Interviewer: The target is a NIPSNAP family protein from Rhodobacterales, with this sequence: MLTCIIQYQIAHHKRAQFQTYARMWGEAIPRNGAELRGYFAPHEGSATLGYGIYDIPSLAEYEAYRARLAQDPLARAAFDLARDEQLLIREDRTFLHRIDRA

The starting binder is an antibody Fv: VH: QVQLVQSGAEVKKPGSSVKVSCEASGVSLSNSHVSWVRQAPGQGLEWMGGIFVKFEYANYAQKFQGRVTITADGLTSTVYMELSRLRSEDTAVYFCARGQDDDTKIGFQLDIWGQGTMVTVSA VL: DIQMTQSPSSLSASVGDRVTITCRASQSIGDSLNWYQQKPGKAPSLLIFSANKLESGVPSRFSGSGSGTDFTLTISSLQPEDFATYYCQQDYRYTYTFGQGTKVEIK

Backbone model:
Amino acid sequence: MLTCIIQYQIAHHKRAQFQTYARMWGEAIPRNGAELRGYFAPHEGSATLGYGIYDIPSLAEYEAYRARLAQDPLARAAFDLARDEQLLIREDRTFLHRIDRA
Amino acid sequence: QVQLVQSGAEVKKPGSSVKVSCEASGVSLSNSHVSWVRQAPGQGLEWMGGIFVKFEYANYAQKFQGRVTITADGLTSTVYMELSRLRSEDTAVYFCARGQDDDTKIGFQLDIWGQGTMVTVSA
Amino acid sequence: DIQMTQSPSSLSASVGDRVTITCRASQSIGDSLNWYQQKPGKAPSLLIFSANKLESGVPSRFSGSGSGTDFTLTISSLQPEDFATYYCQQDYRYTYTFGQGTKVEIK
Repeated sequence: MLTCIIQYQIAHHKRAQFQTYARMWGEAIPRNGAELRGYFAPHEGSATLGYGIYDIPSLAEYEAYRARLAQDPLARAAFDLARDEQLLIREDRTFLHRIDRA
Repeated sequence: QVQLVQSGAEVKKPGSSVKVSCEASGVSLSNSHVSWVRQAPGQGLEWMGGIFVKFEYANYAQKFQGRVTITADGLTSTVYMELSRLRSEDTAVYFCARGQDDDTKIGFQLDIWGQGTMVTVSA
Repeated sequence: DIQMTQSPSSLSASVGDRVTITCRASQSIGDSLNWYQQKPGKAPSLLIFSANKLESGVPSRFSGSGSGTDFTLTISSLQPEDFATYYCQQDYRYTYTFGQGTKVEIK
């Protein structure tokens, strides 16, 4: 089981658009087979730092998931929103494995 | 019986605005995309814009950007289209149409259409 | 925006004829193409979705084929109730676009 952490740098004055974007991914991620842990918007501290976090069994399943996203009109609409609003300055994706507690 | 029922025909003067309603019966629109499509007399279908009701996210065709506003009332399963600064070329039948993949998922093929609303713009 | 070009603009055919209408997209849209029928004075109705899937209640004489940029609607044996205008529409990008329509007239 892998955890994907997406770190977003949100463009200034685009927090409302990020909320819409995150809500759309809240449906698109699970319907394409990943387990969404959540989306997180700035609250205190950084005004532009956001996160999306989900679990997926393996990188092989991640590749299949990406192929399913390419065929999902909702996922394509979310990509269109980000592009058309110039919503994201930066998007960094990291795949991690959980270290179990003793 | 699932239906989309639109408000009645309107006659408008150039420069004014029109607001057309589209109300679902027998189904909630909360899991729907709703499009507005117009058809001038003798012409083809022209997509104006649409709204993802659940996400309150509307987008518009470039031709109508700045003149059209699409909104939804989540409590009443009603979607509205408002077109401003009307011209005679805006004379058309205006349709709403639902996109839904199944009972719970947003889909994109327009499977249920309203009856259409004639809007006539004349001096 | 993705441009959808239909051919022909109109055609005349007899009952029982095989009718073929084509639709071309300006870029690849996979199978994200829908076909609609519109009779005079009525709202459009969905015939085919996802290029080749028949909507519930649509007669089996209607079929769709194609992927990528080139798509076809076929009526295998034209019936009197089939004279109408037919539209393709892409749902690949959220800014949907329709083809200009094909009017099928009974000769």

Where does it sit?

Designer: On a largely helical surface, where the target's nonpolar M24, P73, L74, A77 and L81 lie among charged residues such as R23, E27, R76 and D80. Binder residues are marked VH or VL and numbered sequentially along each chain, not by an antibody scheme; unmarked residues are the target's. Every structure and outcome here is a prediction, with no measurement behind it.

Interviewer: Is it true that VH F55->H would leave binding unaffected?

Designer: No, predicted binding drops sharply. In CDR-H2, VH F55 rests against R23, M24, E27 and L74. Histidine keeps three of those contacts and hydrogen-bonds to E27, while VL Y92 loses its hold on R76. The hydrogen bond seems a poor trade for a nonpolar ring.

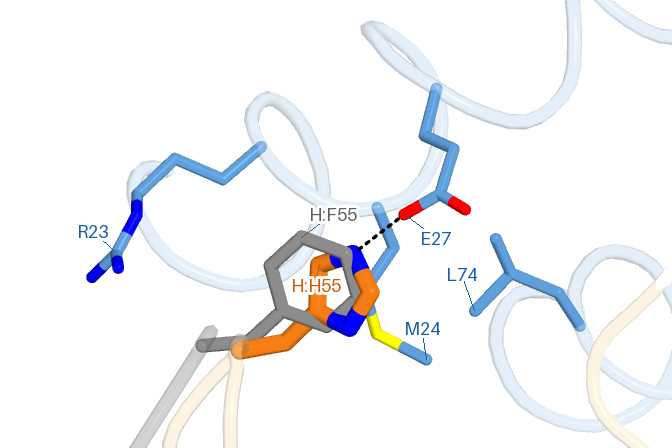
VH F55->H, with the old side chain in gray, the new one in orange, and target residues R23, M24, E27 and L74 in blue. Each close-up shows one of several predicted models, with close polar atoms joined by dashes; the discussion ignores those that don't recur across predictions.

Interviewer: What verdict would you give VH F55->V?

Designer: Neutral; modelled binding is about flat. Valine reaches only M24 and E27, and VL Y92 again loses R76, but VH F52 gains contact with P73 and VH I106 with Q71. Those gains may offset the losses. The parent sequence, meaning the best design so far, stays as it is.

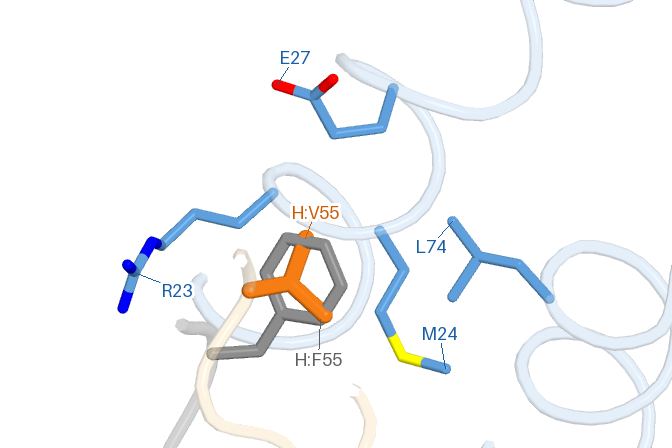
VH F55->V beside the target's R23, M24, E27 and L74.

Interviewer: True or false: VL Y94->F would cost some binding.

Designer: False; it is predicted to gain binding. The CDR-L3 tyrosine only grazes A77 and D80. Phenylalanine settles against P73 and A77 and makes a backbone hydrogen bond to D80, although VH F52 loses L74. Shedding the hydroxyl probably suits this nonpolar patch. This mutant becomes the parent sequence.

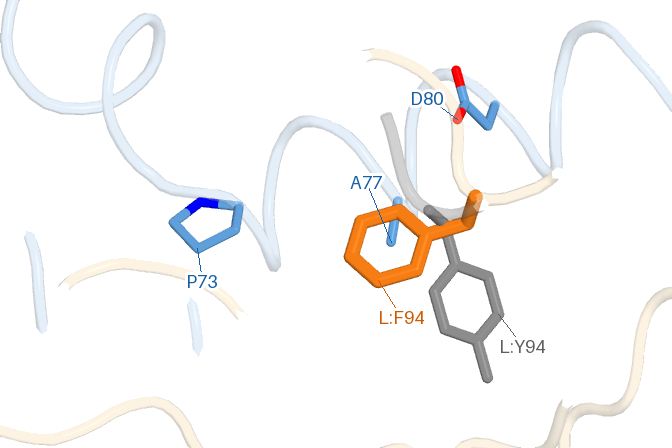
VL Y94->F beside the target's P73, A77 and D80.

Interviewer: Does VH F55->D tend to improve or spoil binding?

Designer: It is expected to spoil it badly. The mutant cannot be placed reliably on the target, so its contacts are unknown. Plausibly, removing the ring from M24 and L74 and putting a negative charge near E27 are both costly.

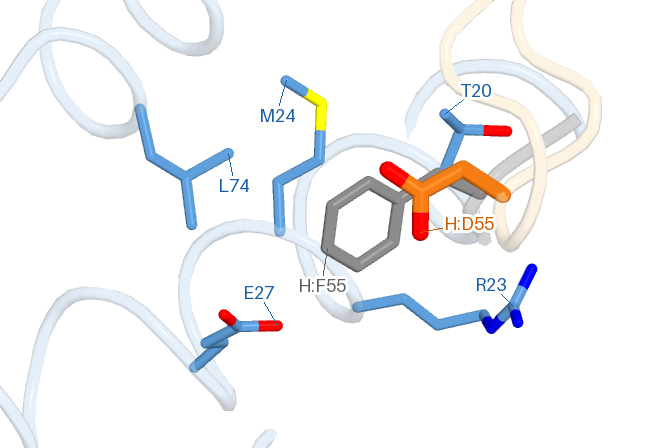
VH F55->D laid onto the parent's pose, with the target's T20, R23, M24, E27 and L74.

Interviewer: Is binding enhanced by VH D102->I?

Designer: Yes, predicted binding is enhanced. The CDR-H3 aspartate has no stable target contact, whereas isoleucine makes a backbone hydrogen bond to R31. The pose shifts: VH K105 now lies against R31 and hydrogen-bonds to N32, and VH D101 leaves the like-charged D72. Against that, the salt bridges from VH D101 to R31 and VL R93 to D80 go, and VH D103 approaches the like-charged E27. The benefit may come from reseating the loop as a whole. The replacement is carried forward.

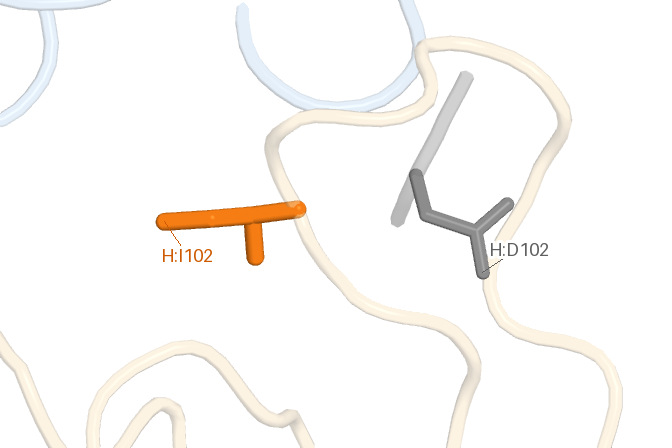
VH D102->I, with the old binder laid onto the new pose and no target residue close enough to draw.

Interviewer: Compare VH I102->T with the parent sequence: which binds more tightly?

Designer: The parent sequence does, as modelled. Threonine loses the backbone hydrogen bond and only brushes R31. VH D101 comes near E27, and new bonds from VH K54 to R23 and VL R93 to D80 apparently do not compensate. Threonine is branched like isoleucine, so its polarity may be the difficulty.

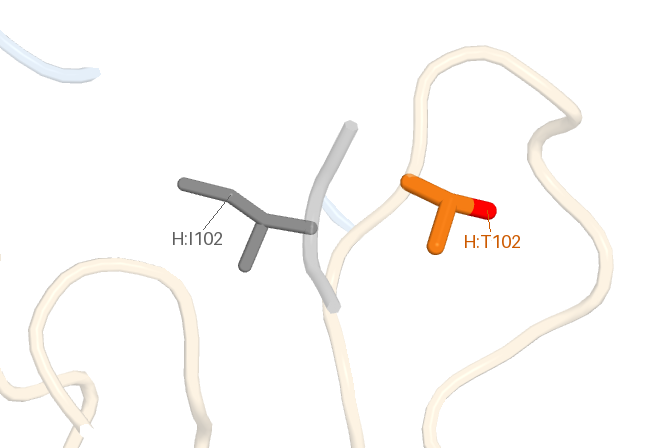
VH I102->T, with the old binder laid onto the new pose and no target residue within drawing range.

Interviewer: Is it true that VH F52->V would leave binding unaffected?

Designer: No, computed binding falls steeply. The CDR-H2 ring sits against A77, while valine finds no lasting contact. VL F94 also loses its packing with D80, though VL R93 regains a salt bridge there. Valine is probably too short to fill the space.

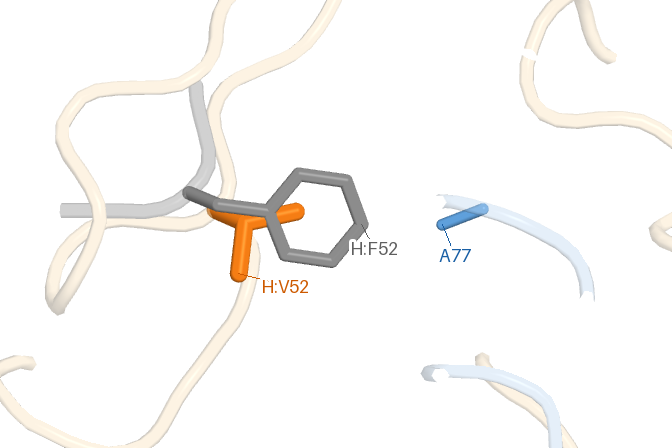
VH F52->V beside the target's A77.

Interviewer: What is your verdict on VH I102->A?

Designer: Unfavourable; predicted binding goes down. Alanine scarcely meets R31, and the backbone hydrogen bond disappears. Among other shifts, VH D101 regains its salt bridge with R31 but nears E27, and VL F94 stops packing against D80. A small side chain may support the loop's shape less well.

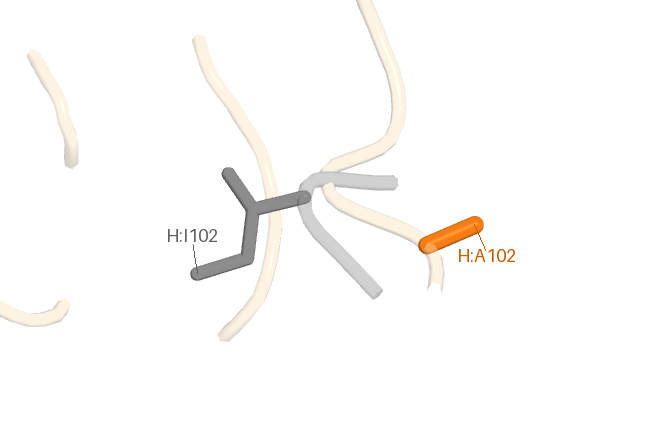
VH I102->A, with the old binder laid onto the new pose and no target residue near enough to show.

Interviewer: True or false: VH K105->Y would cost some binding.

Designer: False; binding is predicted to be retained. The CDR-H3 lysine lies along R31 and D72 and hydrogen-bonds to N32. Tyrosine preserves the D72 and N32 contacts and bonds to the backbone of R31. Both offer a long body with a polar tip, which may matter more than charge. The parent sequence keeps lysine.

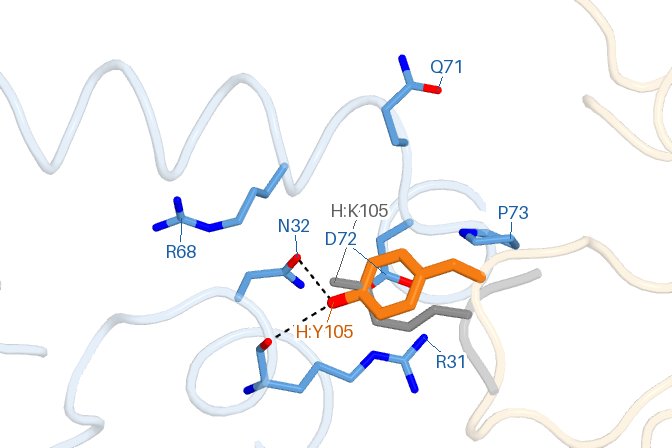
VH K105->Y among the target's R31, N32, R68, Q71, D72 and P73.

Interviewer: Would VL Y92->T tend to improve or spoil binding?

Designer: Neither, going by the prediction. Threonine gives up the ring's packing against R76 but keeps the backbone hydrogen bond to it, and VH K54 adds a backbone bond to R23. This CDR-L3 ring looks dispensable, but with no gain the tyrosine stays.

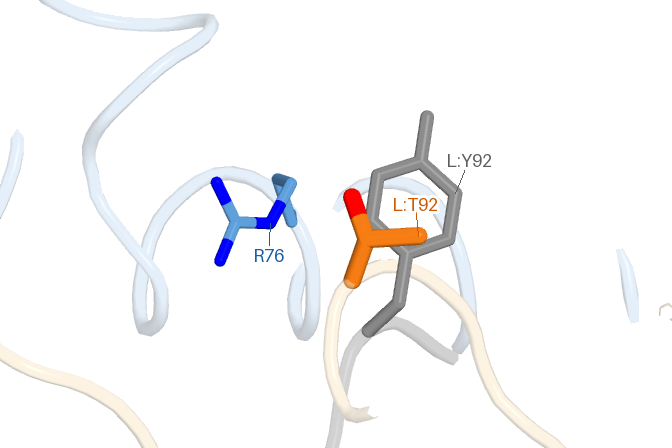
VL Y92->T beside the target's R76.

Interviewer: Is binding enhanced by VH F55->M?

Designer: No, modelled binding is greatly diminished. Methionine still meets R23, M24 and E27 but misses L74. Valine also misses L74 and is tolerated in an earlier parent, so that contact alone cannot explain it. Methionine's flexibility may be a factor.

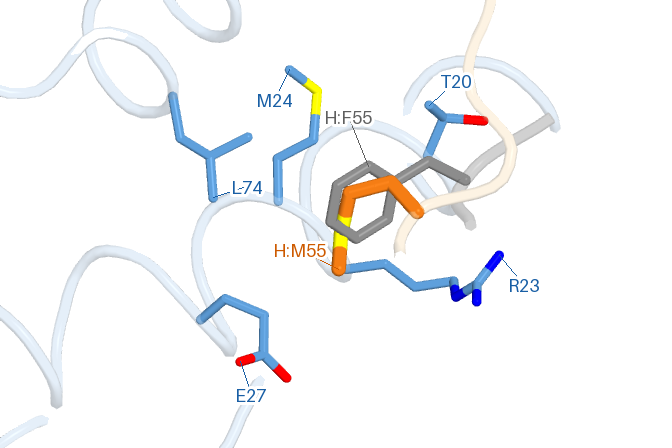
VH F55->M beside the target's T20, R23, M24, E27 and L74.

Interviewer: Which binds more tightly, the VH I102->V mutant or the parent sequence?

Designer: Neither; they look equivalent in the predictions. Valine keeps the backbone hydrogen bond to R31 that threonine and alanine lose. This suggests that a nonpolar, beta-branched side chain helps position the backbone. Isoleucine remains.

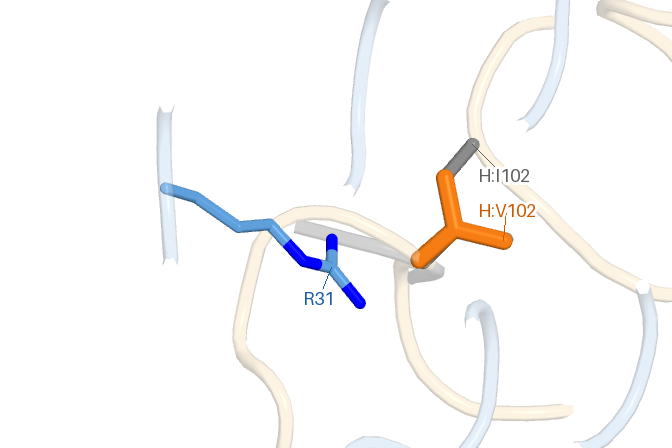
VH I102->V beside the target's R31.

Interviewer: Is it true that VH F55->N would leave binding unaffected?

Designer: No, a large drop is predicted. No dependable pose emerges, so there are no new contacts to compare with the ring's. Asparagine is uncharged, which suggests that polarity beside M24 and L74 is harmful even without aspartate's charge.

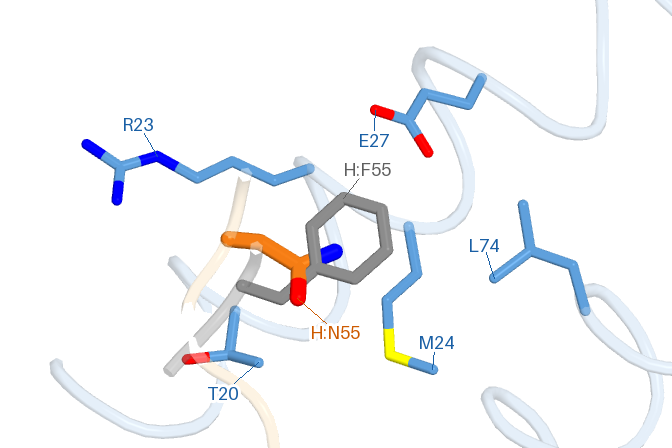
VH F55->N with the target's T20, R23, M24, E27 and L74.

Interviewer: How would you judge VL R93->L?

Designer: Strongly unfavourable; computed binding goes far down. The CDR-L3 arginine lies against R83 despite their like charges, while leucine only skims D80 and R83. These contacts hardly explain so large a loss. Arginine does pair with D80 or D84 in related designs, so its reach and charge may suit this acidic edge.

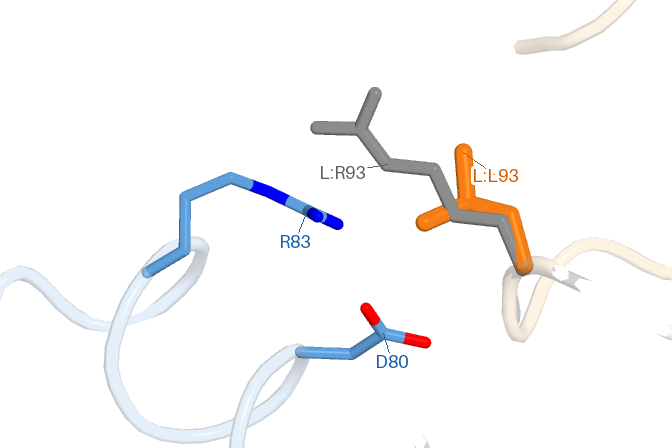
VL R93->L beside the target's D80 and R83.

Interviewer: True or false: VH F108->D would cost some binding.

Designer: True, some predicted binding is lost. The CDR-H3 phenylalanine leans on P73, which aspartate hardly reaches. VL Y92 also loses its packing with R76, though VH K105 and VL F94 gain contacts. Aromatic rings stack well on proline, and a short carboxylate is probably a poor substitute.

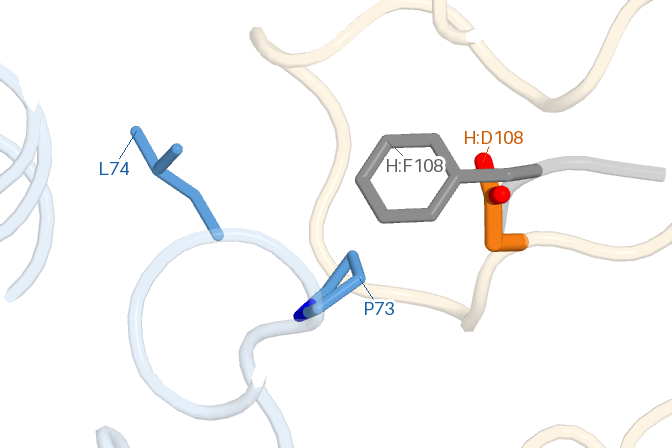
VH F108->D beside the target's P73 and L74.

Interviewer: Does VH Y57->A tend to improve or spoil binding?

Designer: It is predicted to improve it. The CDR-H2 tyrosine touches T20, M24 and L81, and alanine keeps only M24. However, VH F52 recovers L74, VH N59 meets L81, and VL R93 trades its packing against R83 for a salt bridge with D84. Removing bulk may let these residues seat better. This mutant is the new parent sequence.

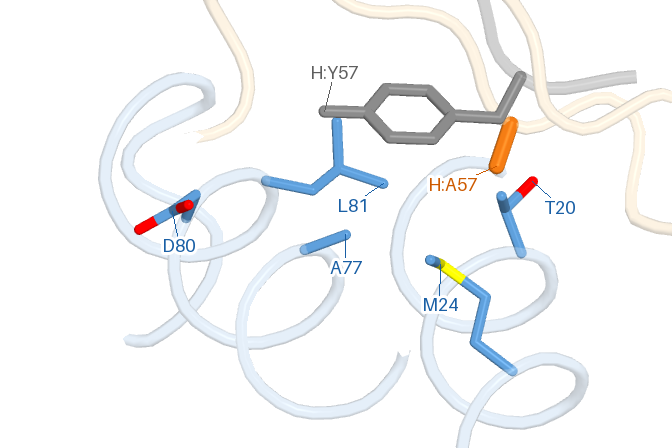
VH Y57->A among the target's T20, M24, A77, D80 and L81.

Interviewer: Is binding enhanced by VH G107->L?

Designer: No, it is expected to be much diminished. The CDR-H3 glycine makes only glancing contact with P73. Leucine presses against P73 and L74, but VH A57 loses M24, and VH N59 loses both L81 and a hydrogen bond to D84. The added bulk may lever CDR-H2 away.

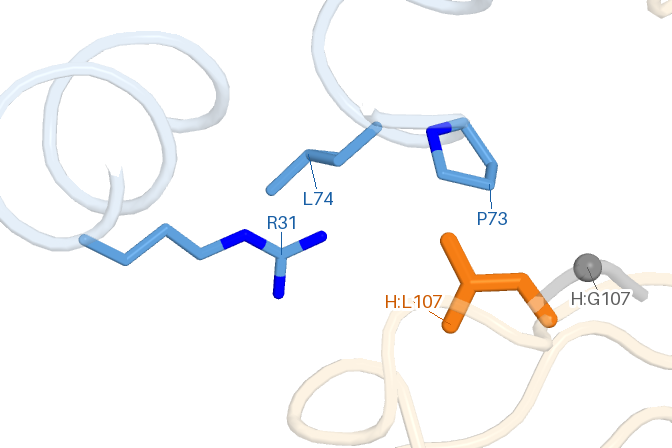
VH G107->L beside the target's R31, P73 and L74.

Interviewer: Which design is best overall?

Designer: The one carrying VL Y94->F + VH D102->I + VH Y57->A. It is predicted to bind far better than the start, with a confidently modelled interface. Its sequence is: VH: QVQLVQSGAEVKKPGSSVKVSCEASGVSLSNSHVSWVRQAPGQGLEWMGGIFVKFEAANYAQKFQGRVTITADGLTSTVYMELSRLRSEDTAVYFCARGQDIDTKIGFQLDIWGQGTMVTVSA VL: DIQMTQSPSSLSASVGDRVTITCRASQSIGDSLNWYQQKPGKAPSLLIFSANKLESGVPSRFSGSGSGTDFTLTISSLQPEDFATYYCQQDYRFTYTFGQGTKVEIK

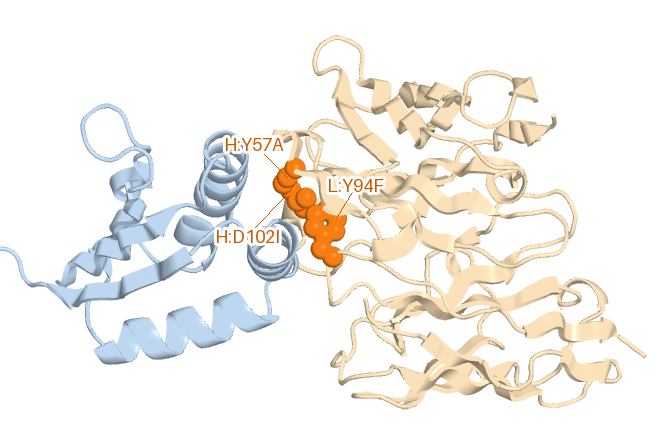
The whole final complex, with the target in pale blue, the binder in pale orange, and the side chains that differ from the start as orange spheres.

Interviewer: What does this target want from a binder?

Designer: The predictions favour phenylalanines over its nonpolar centre: VH F52 on M24, L74 and A77, VH F55 on M24 and L74, VH F108 on P73, and VL F94 on A77. Around them they favour polar partners, with VH K54 pairing with E27, and VH N59 and VL R93 engaging D84. They prefer isoleucine or valine at VH 102, whose backbone bonds to R31, and alanine over tyrosine at VH 57. There is latitude at VH 105 and VL 92, where the tolerated replacements keep the hydrogen bonds to N32 and R76.

They disfavour polar residues or methionine at VH 55, although valine is tolerated there. They also argue against shrinking VH F52 to valine, putting aspartate at VH 102 or VH 108, and exchanging VL R93 for leucine. VH 107 looks best left as glycine, since extra contact there comes with lost contacts across CDR-H2.